Nanobody interface notes: a putative nickel-responsive regulator from Hydrogenobaculum

The site on this target poses a mixed chemical problem. Acidic and basic side chains sit close together on helical surface, with small greasy patches between them and a polar, partly aromatic loop at one edge. A binder has to cover the greasy patches while matching charges of both signs. The target is a putative nickel-responsive regulator from an unclassified Hydrogenobaculum, and the chain used may be only one domain of it. Proteins of this family typically control genes in response to nickel.

All structures and effects here were computed, not measured: each effect rests on an interface score for a predicted complex. Whether any of these designs really binds is unknown.

Target sequence: MENMDRAKIERICITIPKELVDFIDKKVEQSYASRSEFIRDLVREAIVEDEWKDENNELIGVLVIIYDHHKRELTQKLLDIQHNHYINILCTTHIHIDHNNCLESIMIKGPSQTIIETVNVIAGLNGVKFAKLVKASKL

The binder was a nanobody, a single antibody domain with three variable loops (CDR1 to CDR3) on a framework. Residues are numbered sequentially along each chain, not by an antibody scheme.

Starting binder sequence: QVQLVESGGGLVQPRGSLRLSCAASGFTLSKAYVSWYRQAPGKEREMVSTIWVSRNLTNYSDSVKGRFTISRDNAKNTVYLHMNSLKPEDTAVYYCNAVRKGIDPWGQGTQVTVSS

A model of the two together, with the target as the first chain:
């Protein structure tokens, strides 16, 4: 999938059921400059999901986790996973939310399948309460 | 019932060899991140070796690199730790851990004793 930032703009005409148009207009009122901007973002999101299906792409994701920092085995496993040479951790940010909970953001670079497998392992660790992967793209 | 069972521990002389087994039941290891840990008396549990089973990607702690080999047998739903050139400092209870989405089971451990 190539970068579209230099592409020539094309005008299109589409028909959409009124109920869906009402939803679009609600979202535009809240967050977007136009219907076109909203639709472009939806198309970009679909392209990103397709890009992440290609195992050969080297991609970047951001994994956000919340976990119990008092569980020593969890902390050791997180360190072991992050030191795995096959997983390229670009950077990690860490904060204490409260006495029992830490939030980490972990920037991971690599083939999409490797990133997803890493996320599934981390999300499976005992003591990880929240795990969400943000799939990044240059689009 | 999700379970891991370690086996293959025992008493061995220095420079000897052992093969530990970690057999899974109730789930498959084929997509798991499997780790061997060990804990010597009075010491903290430490990582020994890991394997990303689906990709056959292995890692080792510096203390065992070159002496231990982790491997998989998906048909038997089992991961092995082949331990060679054993030293008295390898004496410990060895634990197997497997992580997949939704589960993080541990085995009960198997004792390895290297006599001096």

On the target, the helical part of the site included Arg72, Glu73, Lys77, Asp80, Ile81, Glu117, Asn120, Val121 and Gly124. The loops added Asn84, His85, Tyr86, Ile87, Leu125 and Asn126. In the starting model, the binder's CDR1 and CDR2 covered Ile81, Ile87 and Val121, CDR3 lay along Asn120 to Asn126, and framework residues Glu44 and Arg45 formed salt bridges with target Arg72 and Glu73. Each mutant below carried one swap and was compared with the parent sequence, meaning the best design at that point.

The first mutant changed an acidic residue near the end of CDR3. Asp104Ala / the target: predicted unfavorable. In the parent sequence, Asp104 formed a salt bridge with target Lys77, and its side chain hydrogen-bonded to the backbone of target Asn126 while also touching that residue. The model did not place the mutant reliably, so no new contacts could be read. Alanine has neither charge nor hydrogen-bonding groups in its side chain, which probably explains the drop. Asp104 was kept.

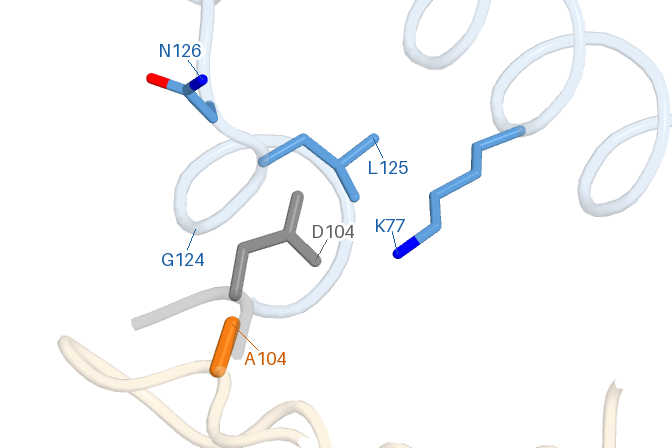
Close-up of Asp104Ala, with the old side chain in gray, the new one in orange and target residues Lys77, Gly124, Leu125 and Asn126 in blue. Each close-up shows one of several predicted models, with close polar atoms joined by dashes; the description keeps to bonds found in a majority of the models.

The next mutant, Tyr33Leu, was in CDR1. Seemingly, its predicted affinity for the target was lower than that of the parent sequence. Tyr33 had rested against target Ile81 and Val121, a greasy pair on the helical surface. Leucine is greasy too, but it has no aromatic ring, and that loss may be what counted. The mutant's placement was uncertain, so its own contacts could not settle the point. Tyr33 stayed.

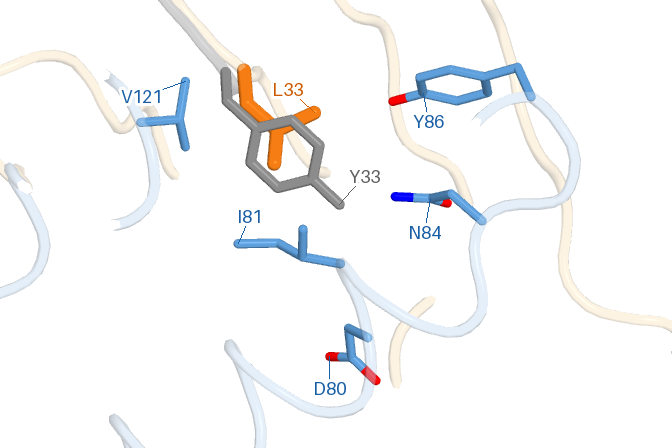
Close-up of Tyr33Leu, with target residues Asp80, Ile81, Asn84, Tyr86 and Val121.

In CDR2, the swap was Trp52Asp. With it in place, predicted binding fell. Trp52 had covered a broad patch of the target: Ile87, Glu117, Thr118 and Val121. No dependable position emerged for the aspartate. A small, charged side chain cannot replace the greasy surface of tryptophan, which is the likely reason for the loss. The parent sequence kept Trp52.

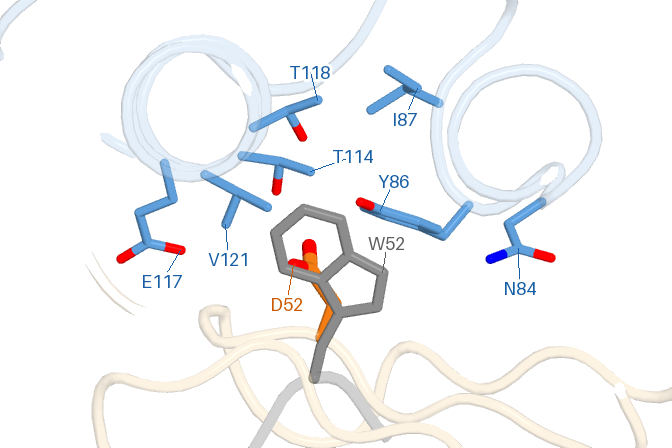
Close-up of Trp52Asp, with target residues including Ile87, Glu117, Thr118 and Val121.

Arg100Asp reversed a charge in CDR3. Our model suggested that this swap enhances recognition of the target. The contacts did not show why. Arg100 had only grazed target Asn120 and Gly124, and Asp100 did the same. Elsewhere, the model even lost the salt bridge between binder Glu44 and target Arg72, along with the packing of binder Asp104 against target Asn126. The gain was therefore left unexplained, but Asp100 was carried forward into the new parent sequence.

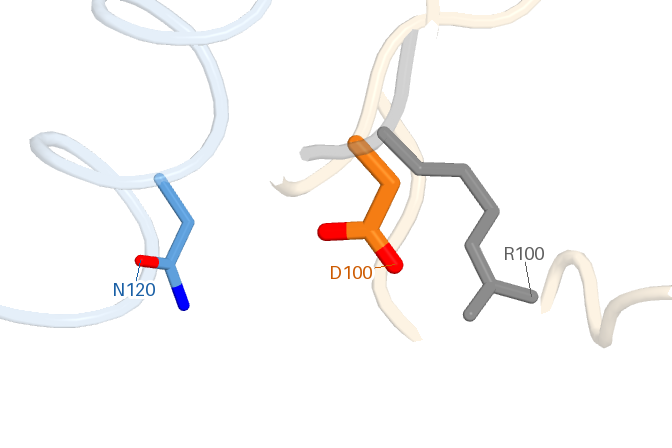
Close-up of Arg100Asp, with target residue Asn120.

Ile103Val was a conservative swap in CDR3. Ile103Val / the target: no effect predicted. Both side chains came only marginally near target Gly124. The salt bridge between binder Glu44 and target Arg72 reappeared in this model, yet the outcome stayed about the same. Valine is only slightly smaller than isoleucine and just as greasy, so a small effect is unsurprising. Ile103 remained in the parent sequence.

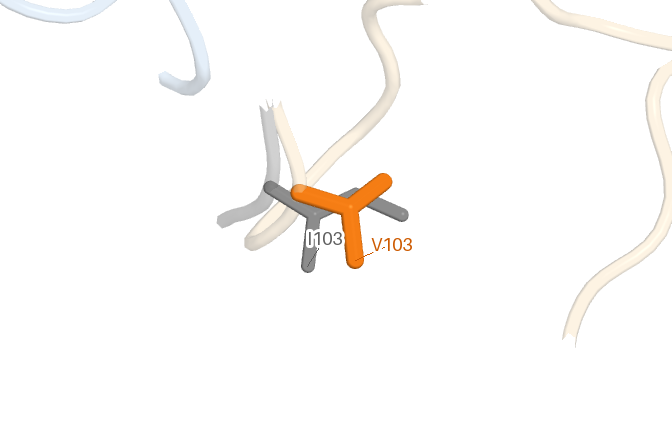
Close-up of Ile103Val, where no target residue was close enough to be drawn.

Tyr33Arg returned to CDR1 with a positive charge. Seemingly, the variant's predicted affinity was far lower than that of the parent sequence. In that parent, Tyr33 hydrogen-bonded to target Asp80 and packed against target Ile81 and Val121. Arginine might have been expected to suit the acidic Asp80, but the model gave it no trustworthy position. As with leucine, the aromatic ring was gone, and its loss is a plausible cause. The swap was dropped.

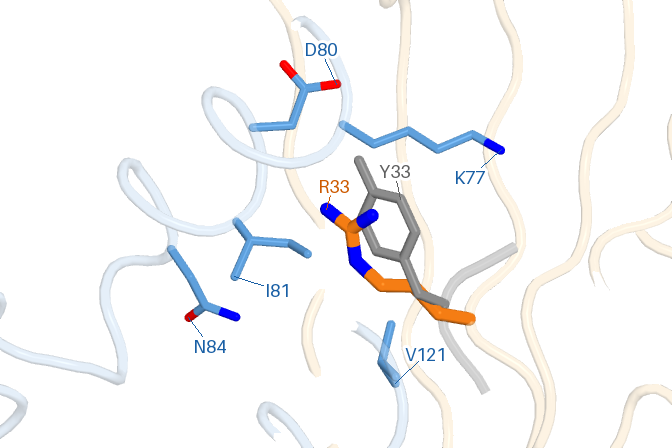
Close-up of Tyr33Arg, with target residues Lys77, Asp80, Ile81, Asn84 and Val121.

Ile103Gly removed the whole side chain at the CDR3 position tried earlier with valine. With Ile103Gly in place, predicted binding rose by a large margin. Position 103 itself still had only marginal contact with target Gly124. The visible change was next door, where binder Asp104 now packed against target Leu125 and Asn126, while framework Tyr37 lost its packing on target Lys77. Removing bulk may have let Asp104 settle more closely. Gly103 joined Asp100 in the new parent sequence.

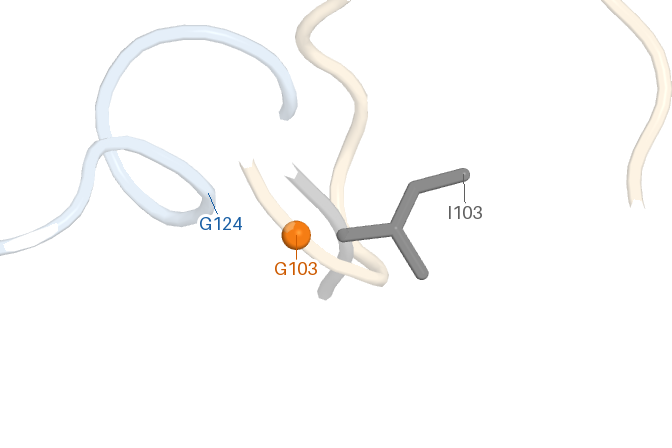
Close-up of Ile103Gly, with target residue Gly124.

Asn59Asp added a negative charge in CDR2. Our model suggested that this swap does not affect recognition of the target. Asn59 had packed against target Asn84, and Asp59 kept no lasting contact with the target. Losing that contact cost almost nothing in the prediction, so it probably contributed little. Asn84 is also uncharged and offers no ionic partner to an aspartate. Asn59 was retained.

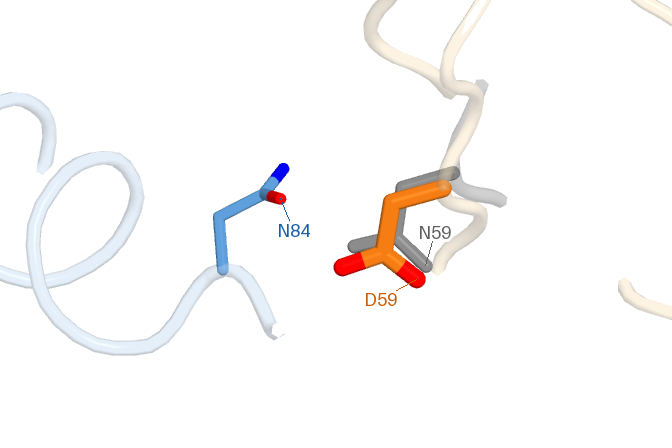
Close-up of Asn59Asp, with target residue Asn84.

Gly103Tyr put a large aromatic side chain where the parent sequence now had none. Gly103Tyr / the target: predicted strongly unfavorable. The recorded contacts did not reveal the cost, because glycine and tyrosine alike came only marginally near target Gly124. The likeliest explanation is size: a bulky ring may not fit well at this point of CDR3. Gly103 was kept.

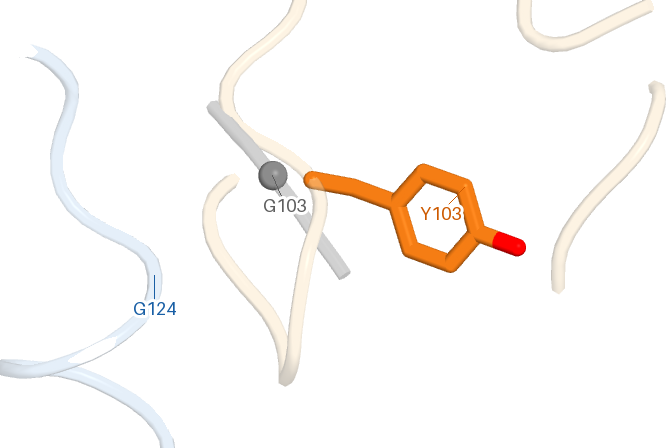
Close-up of Gly103Tyr, with target residue Gly124.

Tyr33Gln tested an uncharged polar side chain in CDR1. Seemingly, the variant's affinity for the target was far lower than that of the parent sequence, according to the prediction. Tyr33 had been packed against target Ile81 and Val121, and glutamine could not be placed with confidence. Glutamine is polar and has no ring, so it is poorly equipped to cover a greasy pair. Tyr33 was kept again.

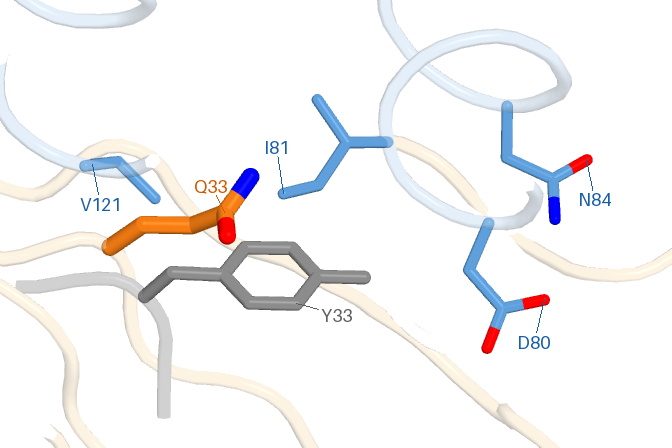
Close-up of Tyr33Gln, with target residues Asp80, Ile81, Asn84 and Val121.

Gly103Gln tried a longer, flexible polar side chain in CDR3. With it in place, predicted binding fell. Gln103 gained no more than glycine's marginal approach to target Gly124. Elsewhere, binder Tyr33 picked up packing on target Lys77 and a hydrogen bond to target Asp80, and binder Met47 packed on target Gln76, but binder Asp104 lost its packing on target Leu125. The new contacts evidently did not make up for the swap, and added bulk at 103 is again a reasonable suspect. Gly103 stayed.

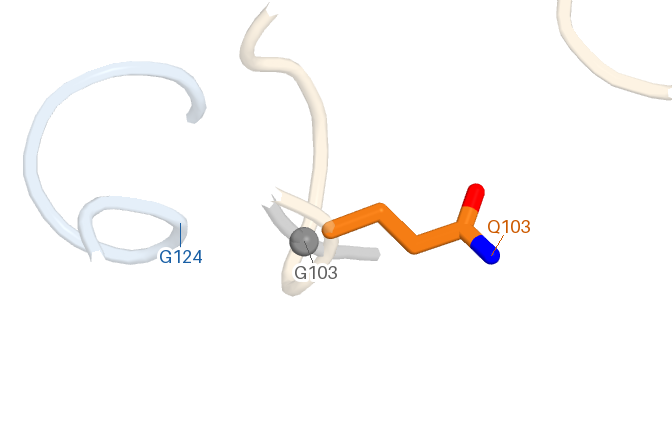
Close-up of Gly103Gln, with target residue Gly124.

Leu57Ser exchanged a greasy CDR2 residue for a small polar one. Our model suggested that this swap enhances recognition of the target. Leu57 had packed only against target Tyr86. Ser57 touched both His85 and Tyr86, and it hydrogen-bonded to His85 through its backbone and through its side chain. Binder Tyr33 also gained contacts, packing on target Lys77 and Asp80 and hydrogen-bonding to Asp80. A small polar residue probably suits this polar loop better than leucine did. Ser57 was carried forward with Asp100 and Gly103.

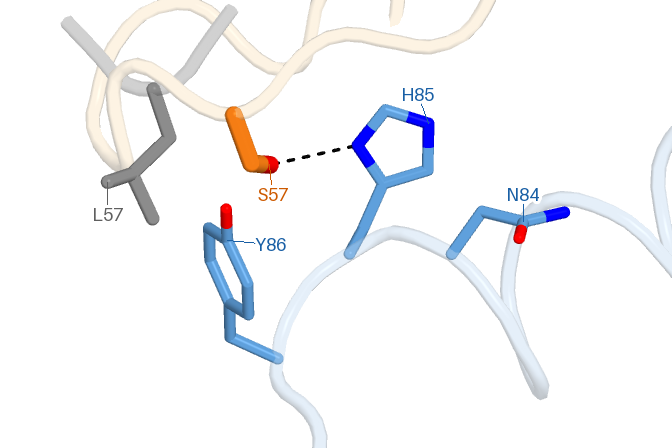
Close-up of Leu57Ser, with target residues Asn84, His85 and Tyr86.

Tyr33Arg was then repeated in the updated parent sequence. Tyr33Arg / the target: predicted strongly unfavorable. Tyr33 now packed against target Lys77, Asp80, Ile81, His85 and Val121, with a hydrogen bond to Asp80, so there was more to lose than before. The arginine again had no reliable placement. The missing aromatic ring remains an explanation that fits all the swaps tried here. Tyr33 was retained.

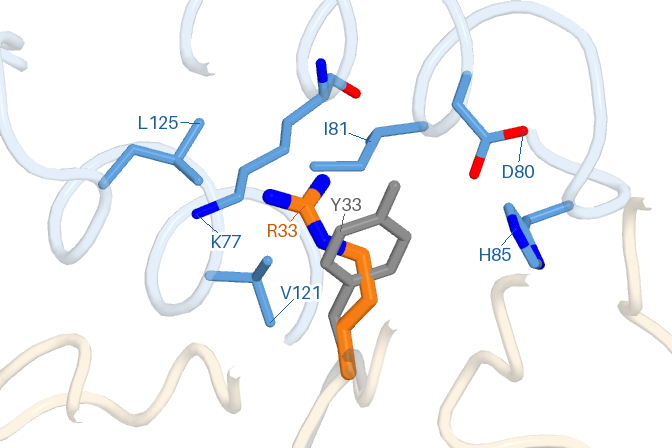
Close-up of Tyr33Arg, laid onto the earlier design's pose, with target residues including Lys77, Asp80, Ile81, His85 and Val121.

Lys31Ser removed a positive charge from CDR1. Seemingly, the variant's predicted affinity was about the same as that of the parent sequence. Lys31 had packed against target Glu117 and formed a salt bridge with it, whereas Ser31 only skimmed Glu117 and Val121. In the mutant, binder Arg55 formed a salt bridge with Glu117 instead. That substitute charge pairing may have offset the loss. Lys31 was kept.

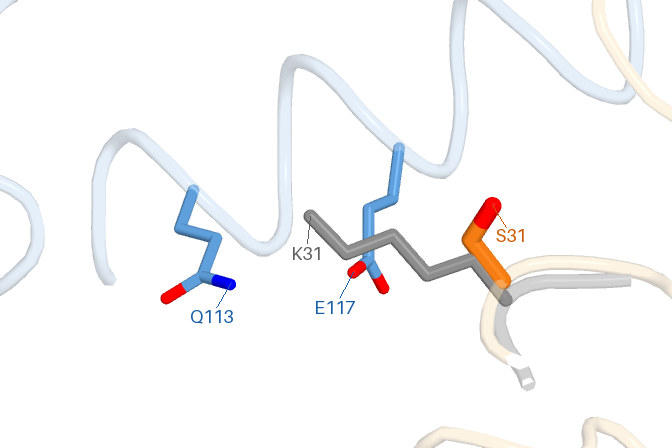
Close-up of Lys31Ser, with target residues Gln113 and Glu117.

Lys101Ser shortened a side chain in CDR3. With Lys101Ser in place, predicted binding stayed about level. Lys101 had packed against target Asn120, with a hydrogen bond between the two backbones. Ser101 kept the packing but not that bond, while binder Trp52 gained a hydrogen bond to target Glu117. Asn120 carries no charge, so the lysine's charge probably had little to do there. The parent sequence was unchanged.

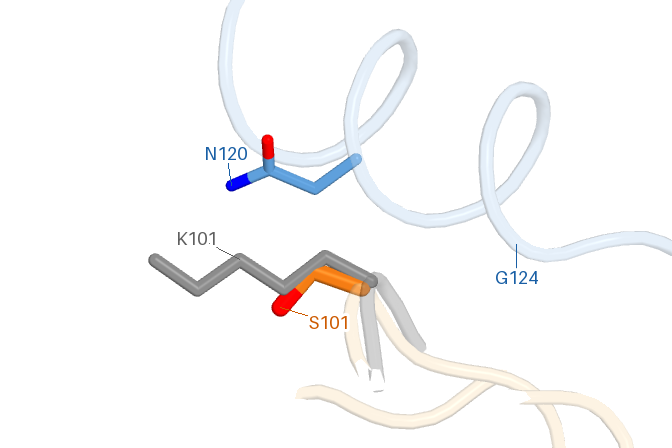
Close-up of Lys101Ser, with target residues Asn120 and Gly124.

Lys101Gln tried a longer uncharged side chain at the same position. Our model suggested that this swap does not affect recognition of the target. Gln101 still packed on target Asn120 and hydrogen-bonded to it through its side chain, in place of the backbone-to-backbone bond. Binder Tyr37 gained a hydrogen bond to target Gln76, and binder Arg45 lost its salt bridge with target Glu73. These gains and losses may roughly have cancelled. Lys101 stayed.

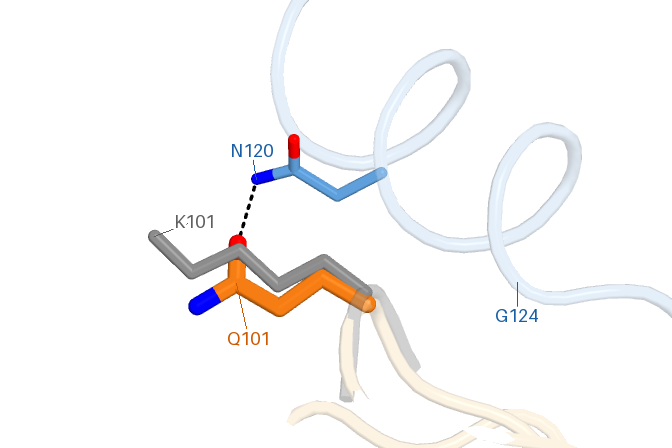
Close-up of Lys101Gln, with target residues Asn120 and Gly124.

Ser54Gly stripped a small polar side chain from CDR2. Ser54Gly / the target: no effect predicted. Ser54 had hydrogen-bonded to target Glu117, and Gly54 made no lasting contact. That bond seems to have been worth little, perhaps because Glu117 already had a charged partner in binder Lys31. Ser54 was kept.

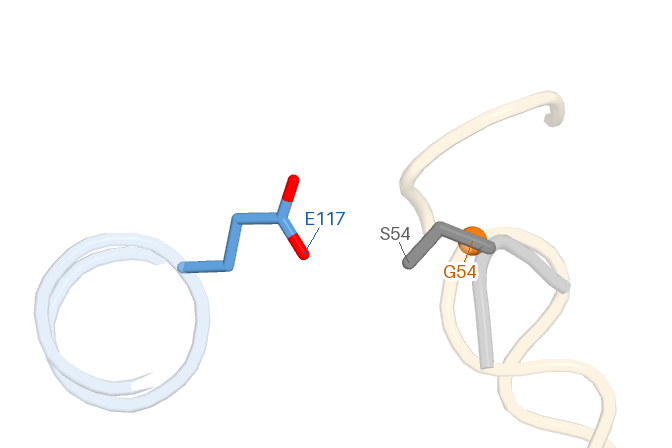
Close-up of Ser54Gly, with target residue Glu117.

The overall best design was therefore the starting nanobody with Leu57Ser/Arg100Asp/Ile103Gly. Its predicted binding was far better than that of the starting sequence, and the model placed its interface with confidence.

Final binder sequence: QVQLVESGGGLVQPRGSLRLSCAASGFTLSKAYVSWYRQAPGKEREMVSTIWVSRNSTNYSDSVKGRFTISRDNAKNTVYLHMNSLKPEDTAVYYCNAVDKGGDPWGQGTQVTVSS

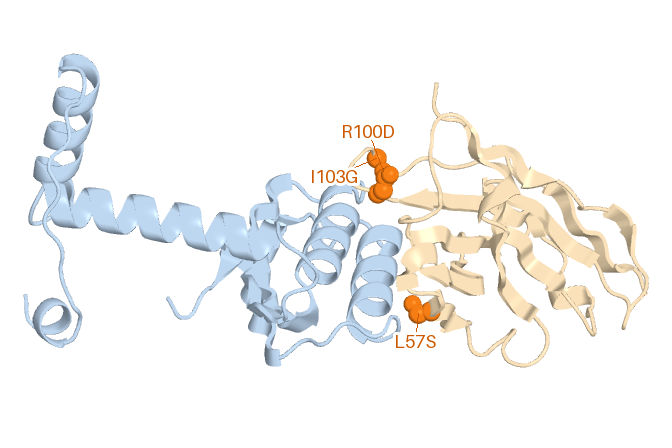
The whole final complex, with the target in pale blue, the binder in pale orange and the side chains that differ from the start shown as orange spheres.

Taken together, the predictions favor a binder that holds this target with two aromatic anchors and one acid. Position 33 wants tyrosine, which covers target Ile81 and Val121 and can also reach Asp80; leucine, glutamine and arginine all lost ground there. Position 52 wants a broad greasy ring system over Ile87, Thr118 and Val121, and aspartate should be avoided, though it was the only alternative tried. Position 104 wants an acid to pair with Lys77 and reach the backbone of Asn126, since alanine did worse.

Around these anchors, the predictions favor little bulk at position 103. Glycine was far better than isoleucine, tyrosine and glutamine both did worse than glycine, and valine was no improvement on isoleucine. At position 57, a small polar residue such as serine suited the loop at His85 and Tyr86 better than leucine. Aspartate was favored over arginine at position 100, but this rests on one unexplained comparison and is a weaker guide.

Positions 31, 54, 59 and 101 tolerated the swaps tried, even where a modelled contact disappeared, so they look like places to adjust other properties of the binder. The framework contacts, including the pairings of Glu44 with target Arg72 and Arg45 with target Glu73, were never tested directly. They suit the target's charges on paper, but their importance remains open.